The target was the bacterial ribosome hibernation promoting factor.

Target sequence: MKVNVRGVHLELTDAIKQHVQTHLIRPIERFFDDEAAELEIHLRDRNGPKGGADMECSVTVRLPHAATIHVTEVDDDLYKAIDLARDRLETASKRALERSQDRRRDEVPVGDLPPVR

Starting antibody Fv, with heavy (HC) and light (LC) chains each numbered sequentially: VH: EVQLVQSGAEVKKPGASVKVSCKASGYTFTDAYIHWVRQAPGQGLEWIGGIFPFNGNTKYRQKFQGRVTMTADTSTSTVYMELSSLRSEDTAVYYCAREEDPWRSDYASPLPYVWGQGTLVTVSS VL: DVQVTQSPSSLSASVGDRVTITCRSSQSLLDNFLVSPLSWYLHKPGKAPQLLIYEVSNRASGVPDRFSGSGSGTDFTLTISSLQPEDFATYYCMQGDLFSLTFGQGTKVEIK

All structures and changes in binding described here were computed, and none was measured.

## Mutant 1: HC N55K and LC L98Y

HC N55, in CDR-H2, hydrogen-bonded to target D33. LC L98, in CDR-L3, lay against target E29, R30 and D34, and its backbone hydrogen-bonded to R30. Once HC N55K and LC L98Y were made, the binder was predicted to grip the target far more loosely than the starting design did. No reliable complex emerged, so the loss could not be assigned to either edit, and both were dropped.

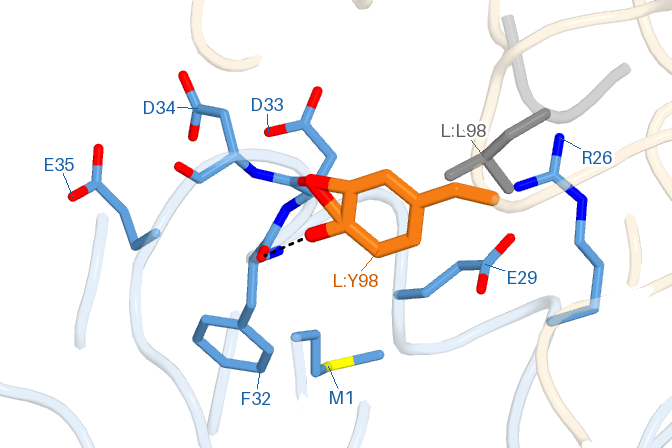
LC L98Y near target E29, D33 and D34, with the old side chain in gray, the new one in orange and target residues in blue. These views use one predicted model apiece and draw its polar contacts as dashes; only those that persist from model to model count as bonds in the text.

## Mutant 2: HC A108W and LC N32Y

HC A108, in CDR-H3, only grazed target Q21, T22 and R26, while LC N32, in CDR-L1, made a backbone hydrogen bond to Q21. With both aromatic edits in place, the modelled interaction was severely undermined, and neither was kept. The binder's placement was uncertain. Added bulk may have crowded the target helix, but the edits were not tested separately.

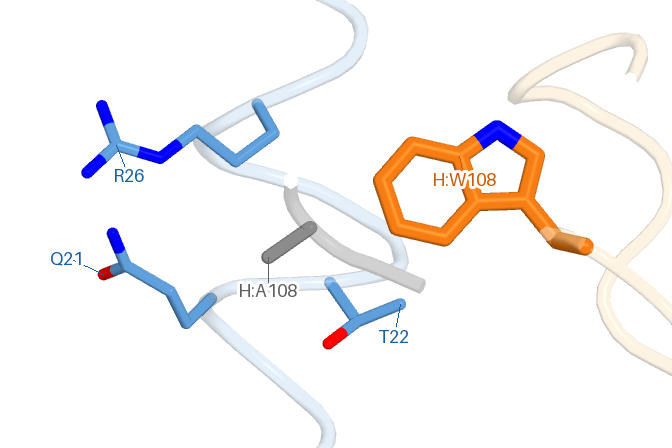
HC A108W laid onto the earlier pose, beside target Q21, T22 and R26.

## Mutant 3: HC F52V

HC F52, in CDR-H2, rested against target F31. In the prediction, the F52V mutant honestly looked like a large step backward. Valine made no lasting target contact and the binder shifted, costing HC F54 its packing against target E98 and HC W103 its backbone hydrogen bond to target R86. The ring at position 52 probably helped seat the wider interface.

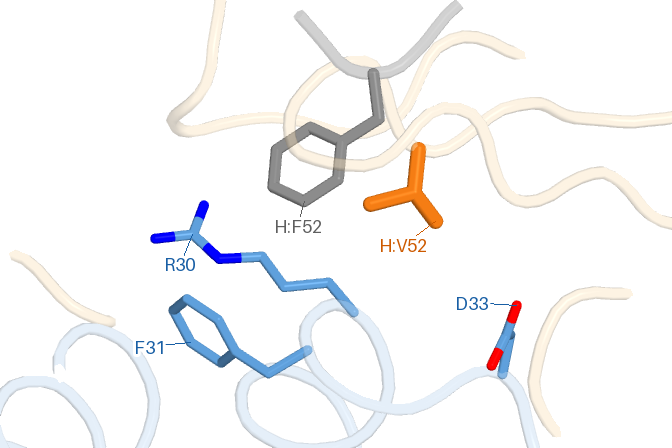
HC F52V with target R30, F31 and D33.

## Mutant 4: HC E99W and LC F33W

HC E99, in CDR-H3, formed a salt bridge with target R30, whereas LC F33, in CDR-L1, had no consistent target contact. The two tryptophans amounted to a major downgrade to predicted binding. No dependable pose was found. Replacing the charge partner of R30 with a bulky ring was a plausible cause, though the LC edit may also have contributed.

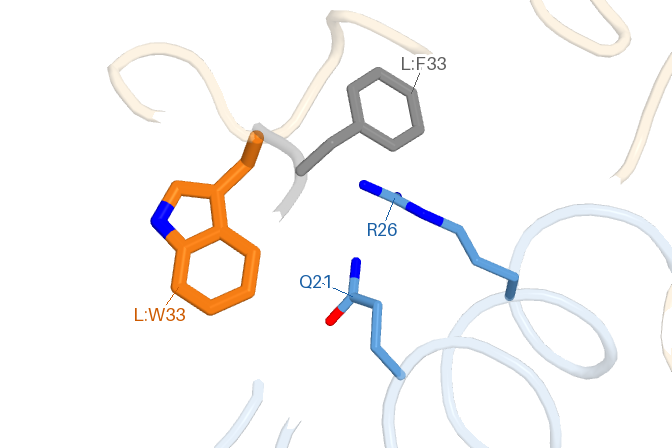
LC F33W laid onto the earlier pose, beside target Q21 and R26.

## Mutant 5: HC N55S

This edit shortened HC N55, a hydrogen-bond partner of target D33. In terms of computed binding, N55S was a long step backward from the starting design, still the best design so far. The complex could not be modelled with confidence. Serine, though polar, may have been too short to reach the target from this position.

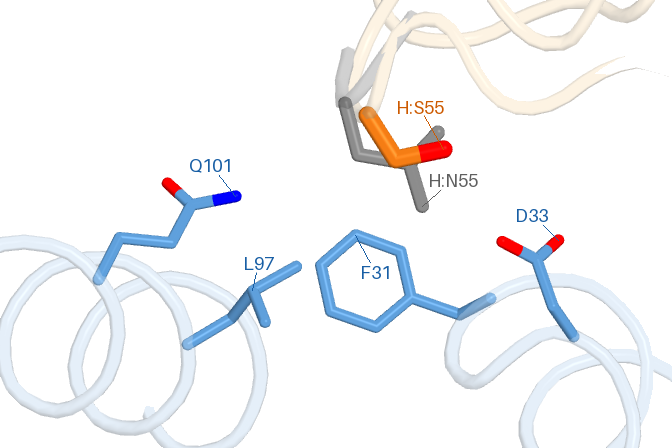
HC N55S overlaid on the earlier pose, with target F31, D33 and L97.

## Mutant 6: HC R104N

HC R104, in CDR-H3, made a salt bridge with target E90. Once R104N was made, the binder was expected to hold the target much more loosely than the best design so far. Its position was unresolved, but a shorter, neutral asparagine presumably could not replace the pairing of opposite charges.

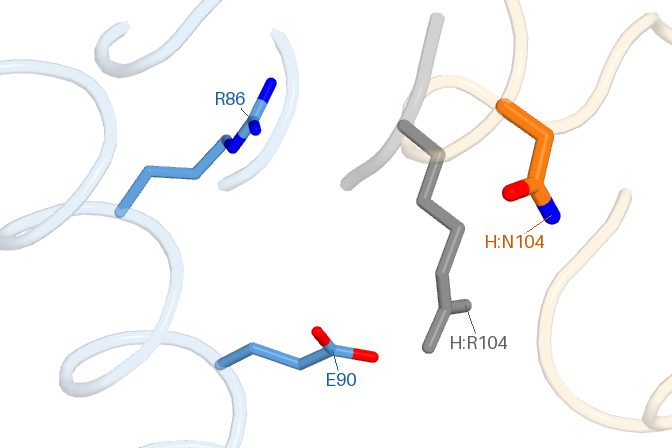
HC R104N overlaid on the earlier pose, with target R86 and E90.

## Mutant 7: HC F52Y and HC N55R

Both edits fell in CDR-H2, where HC F52 touched target F31 and HC N55 hydrogen-bonded to target D33. Once they were made, the predicted interaction was strengthened, and this mutant became the best design so far.

HC Y52 kept the packing against F31. HC R55 gave up the D33 bond but hydrogen-bonded to the backbone of target F31 and F32, formed a salt bridge with E35 and lay against L97. Arginine's reach and charge seemed to suit this acidic loop, although the gain could be credited only to the pair.

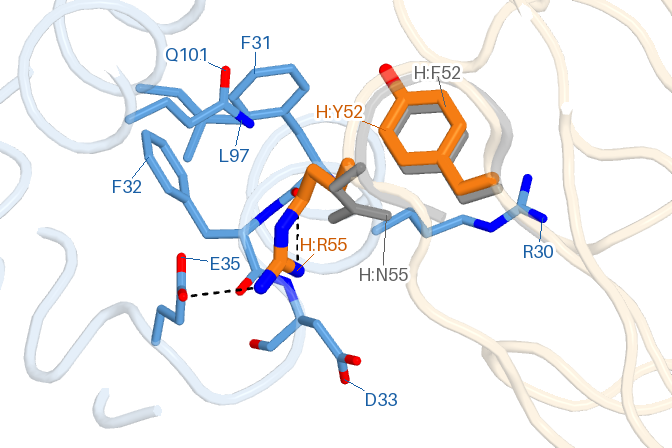
HC F52Y and HC N55R with target F31, F32, D33, E35 and L97.

## Mutant 8: LC F33N

In the new best design so far, LC F33 lay against target R26. Frankly, the F33N mutant looked like a serious setback for predicted binding, and it was discarded. It gave no trustworthy pose. A phenyl ring offers a broad surface to an arginine side chain, which the small, polar asparagine probably could not match.

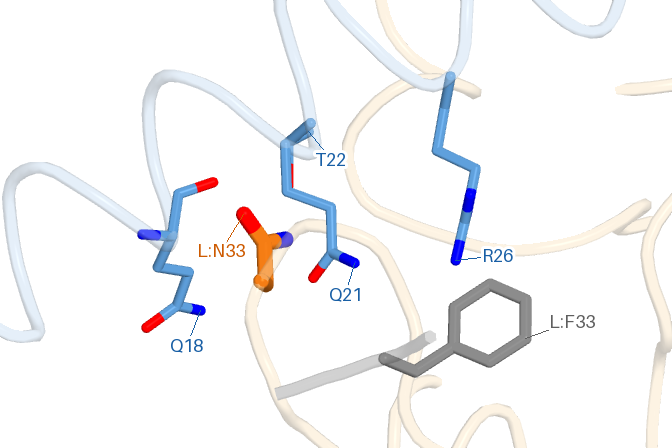
LC F33N placed on the earlier pose, near target Q18, Q21, T22 and R26.

## Mutant 9: HC K59W

HC K59, in CDR-H2, formed a salt bridge with target D33 in the best design so far. K59W was best thought of as a steep downgrade to modelled binding. Tryptophan found no stable contact, and the binder moved on the target. The likely cost was the loss of a positive charge beside the acidic loop, with no packing gained in return.

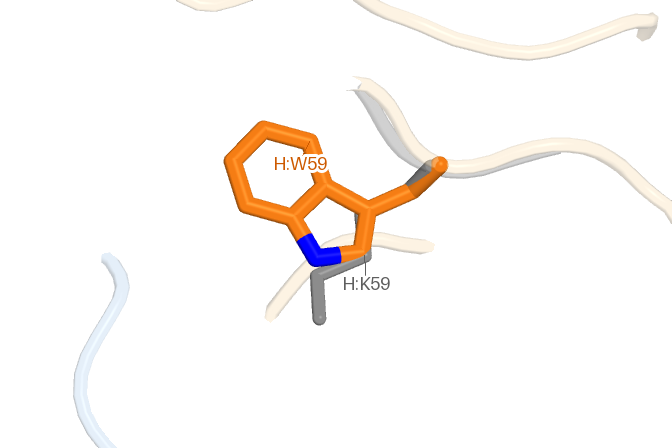
HC K59W with the old binder laid onto the new pose and no target residue close enough to be drawn.

## Mutant 10: HC W103Q

HC W103, in CDR-H3, nestled among target P27, I28, F31, R86, L89, E90 and S93, and its backbone hydrogen-bonded to R86. For predicted binding, W103Q was a large step back from the best design so far. No convincing complex was obtained. Glutamine probably lacked the broad, nonpolar surface needed to fill this site between two helical stretches.

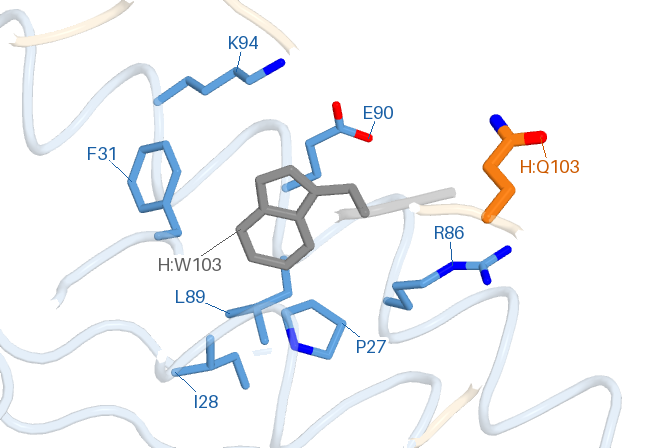
HC W103Q placed on the earlier pose, among target P27, I28, F31, R86, L89 and E90.

## Mutant 11: HC Y33H

HC Y33, in CDR-H1, leaned on target R30 and hydrogen-bonded to its backbone. Once Y33H was made, the binder was predicted to grip about as tightly as the best design so far, and the edit was not carried forward. Histidine kept the packing but lost the hydrogen bond, suggesting that a ring against R30 was sufficient here.

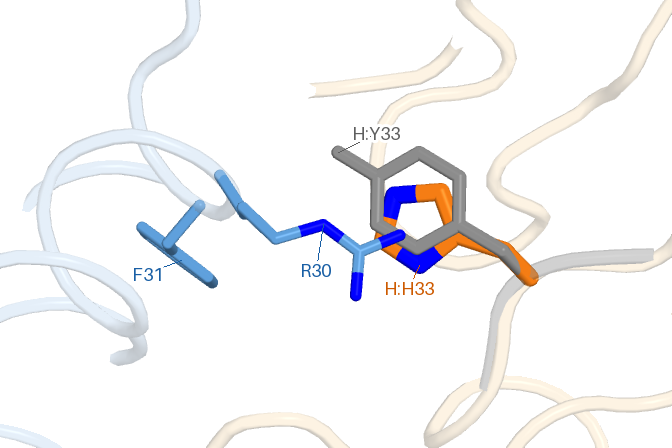
HC Y33H with target R30 and F31.

## Mutant 12: HC Y52A

This edit removed the ring of HC Y52, which sat against target F31. With Y52A in place, the computed interaction was badly undermined, so tyrosine stayed. The new contacts could not be established, but the result echoed F52V: a small aliphatic side chain apparently could not span the distance to F31.

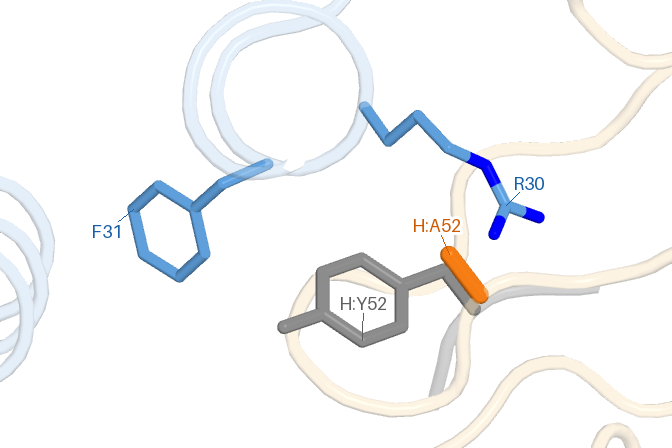
HC Y52A superposed on the earlier pose, with target R30 and F31.

## Mutant 13: HC P102V

HC P102, in CDR-H3, only brushed target P27 and R30 in the best design so far. The P102V mutant honestly looked like an improvement in predicted binding, and it became the new best design so far. Valine packed against P27, R30 and F31, probably filling this patch better, and removing proline may also have let the loop adjust.

Elsewhere, HC N57 gained packing against target D33, and LC F99 against D34. Target E90 was no longer close to the like-charged HC D101, but now lay near HC D31. HC R55 lost its hydrogen bond to the target F31 backbone, and HC W103 its packing against R86, so the gain seemed to be the net result of several adjustments.

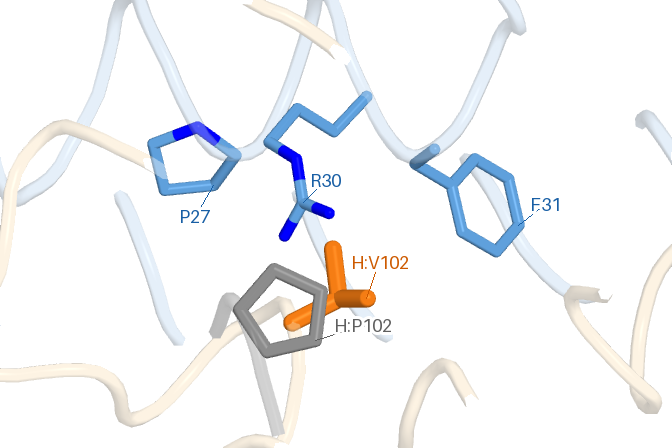
HC P102V with target P27, R30 and F31.

## Mutant 14: HC Y52Q

HC Y52 still rested against target F31 in the design carrying HC V102. Y52Q came out as a heavy downgrade to expected binding and was rejected. The pose was uncertain. Glutamine is longer than valine or alanine and can hydrogen-bond, so its failure further suggested that this position needed an aromatic ring.

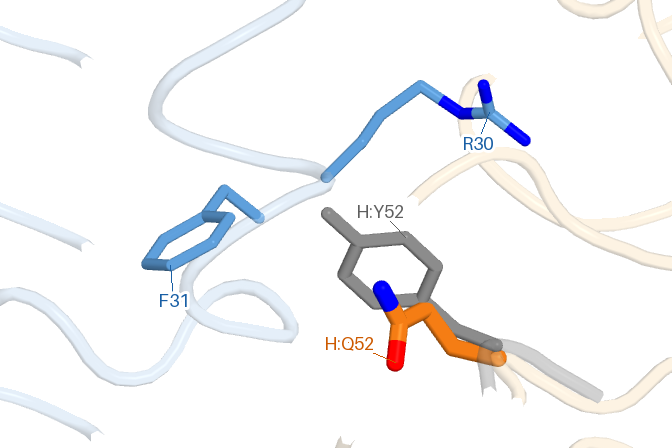
HC Y52Q superposed on the earlier pose, beside target R30 and F31.

## Mutant 15: HC R55S

HC R55 lay against target F32 and L97 and formed a salt bridge with E35. In terms of predicted binding, R55S fell far behind the best design so far. The binder could not be placed reliably. As with N55S, serine was probably too short, and it had no charge to offer E35.

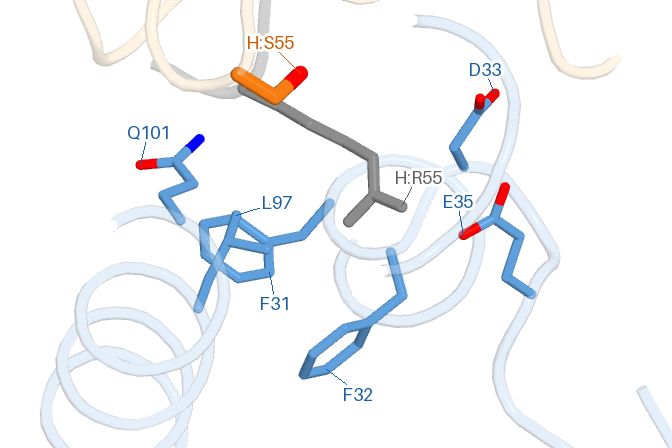
HC R55S laid onto the earlier pose, with target F32, D33, E35 and L97.

## Mutant 16: HC R104Y

HC R104 now formed salt bridges with target D87 and E90, despite lying near the like-charged R86. Once R104Y was made, the modelled grip was far looser than that of the best design so far, and arginine was retained. No clear pose emerged. Since both tyrosine and asparagine fared poorly, positive charge appeared to matter more here than size.

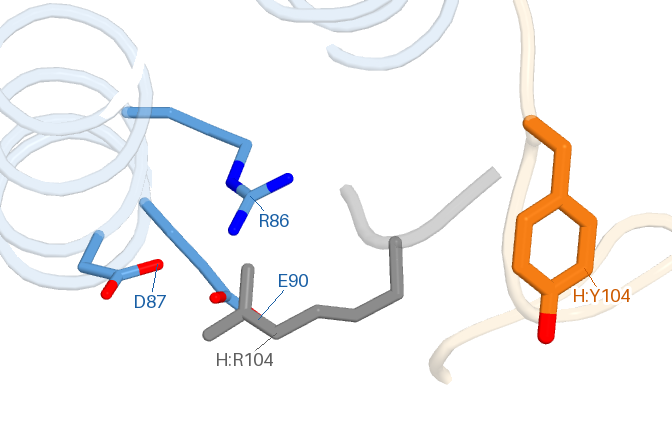
HC R104Y laid onto the earlier pose, with target R86, D87 and E90.

## The final design and what the predictions favored

The overall best was mutant 13, which carried HC F52Y, N55R and P102V. It was predicted to bind far better than the starting design, and its interface was modelled with confidence.

Final sequence: VH: EVQLVQSGAEVKKPGASVKVSCKASGYTFTDAYIHWVRQAPGQGLEWIGGIYPFRGNTKYRQKFQGRVTMTADTSTSTVYMELSSLRSEDTAVYYCAREEDVWRSDYASPLPYVWGQGTLVTVSS VL: DVQVTQSPSSLSASVGDRVTITCRSSQSLLDNFLVSPLSWYLHKPGKAPQLLIYEVSNRASGVPDRFSGSGSGTDFTLTISSLQPEDFATYYCMQGDLFSLTFGQGTKVEIK

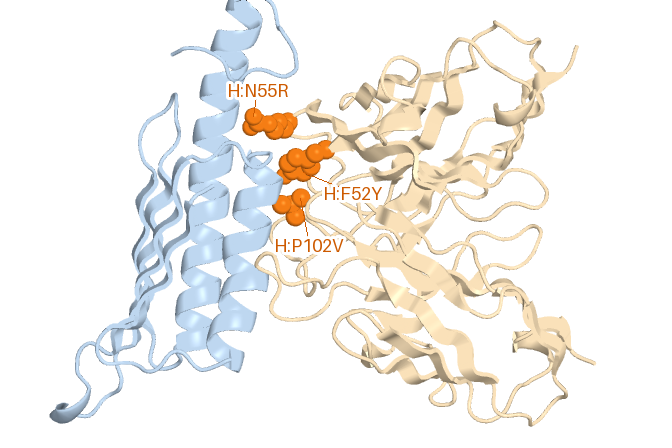
The whole final complex, with the target in pale blue, the binder in pale orange and side chains that differ from the start as orange spheres.

The predictions favored a nonpolar core around target P27 and F31: tryptophan at HC 103, an aromatic ring at HC 52, and valine over proline at HC 102. Around that core, they favored long, positive side chains facing the target's acidic residues, with HC R55 at E35, HC K59 at D33, and HC R104 at D87 and E90.

On the target's basic side, phenylalanine was preferred to asparagine at LC 33, against R26, while HC 33 accepted either tyrosine or histidine against R30. The salt bridge from HC E99 to R30 and the contacts of LC L98 and LC N32 also seemed worth keeping, though these residues were changed only in paired edits.

The predictions argued against removing the rings at HC 52, HC 103 or LC 33, placing serine at HC 55, or giving up the charge at HC 59 or HC 104. Bulk alone was not favored either: every mutant that put a large aromatic residue at a previously nonaromatic position was predicted to bind far worse.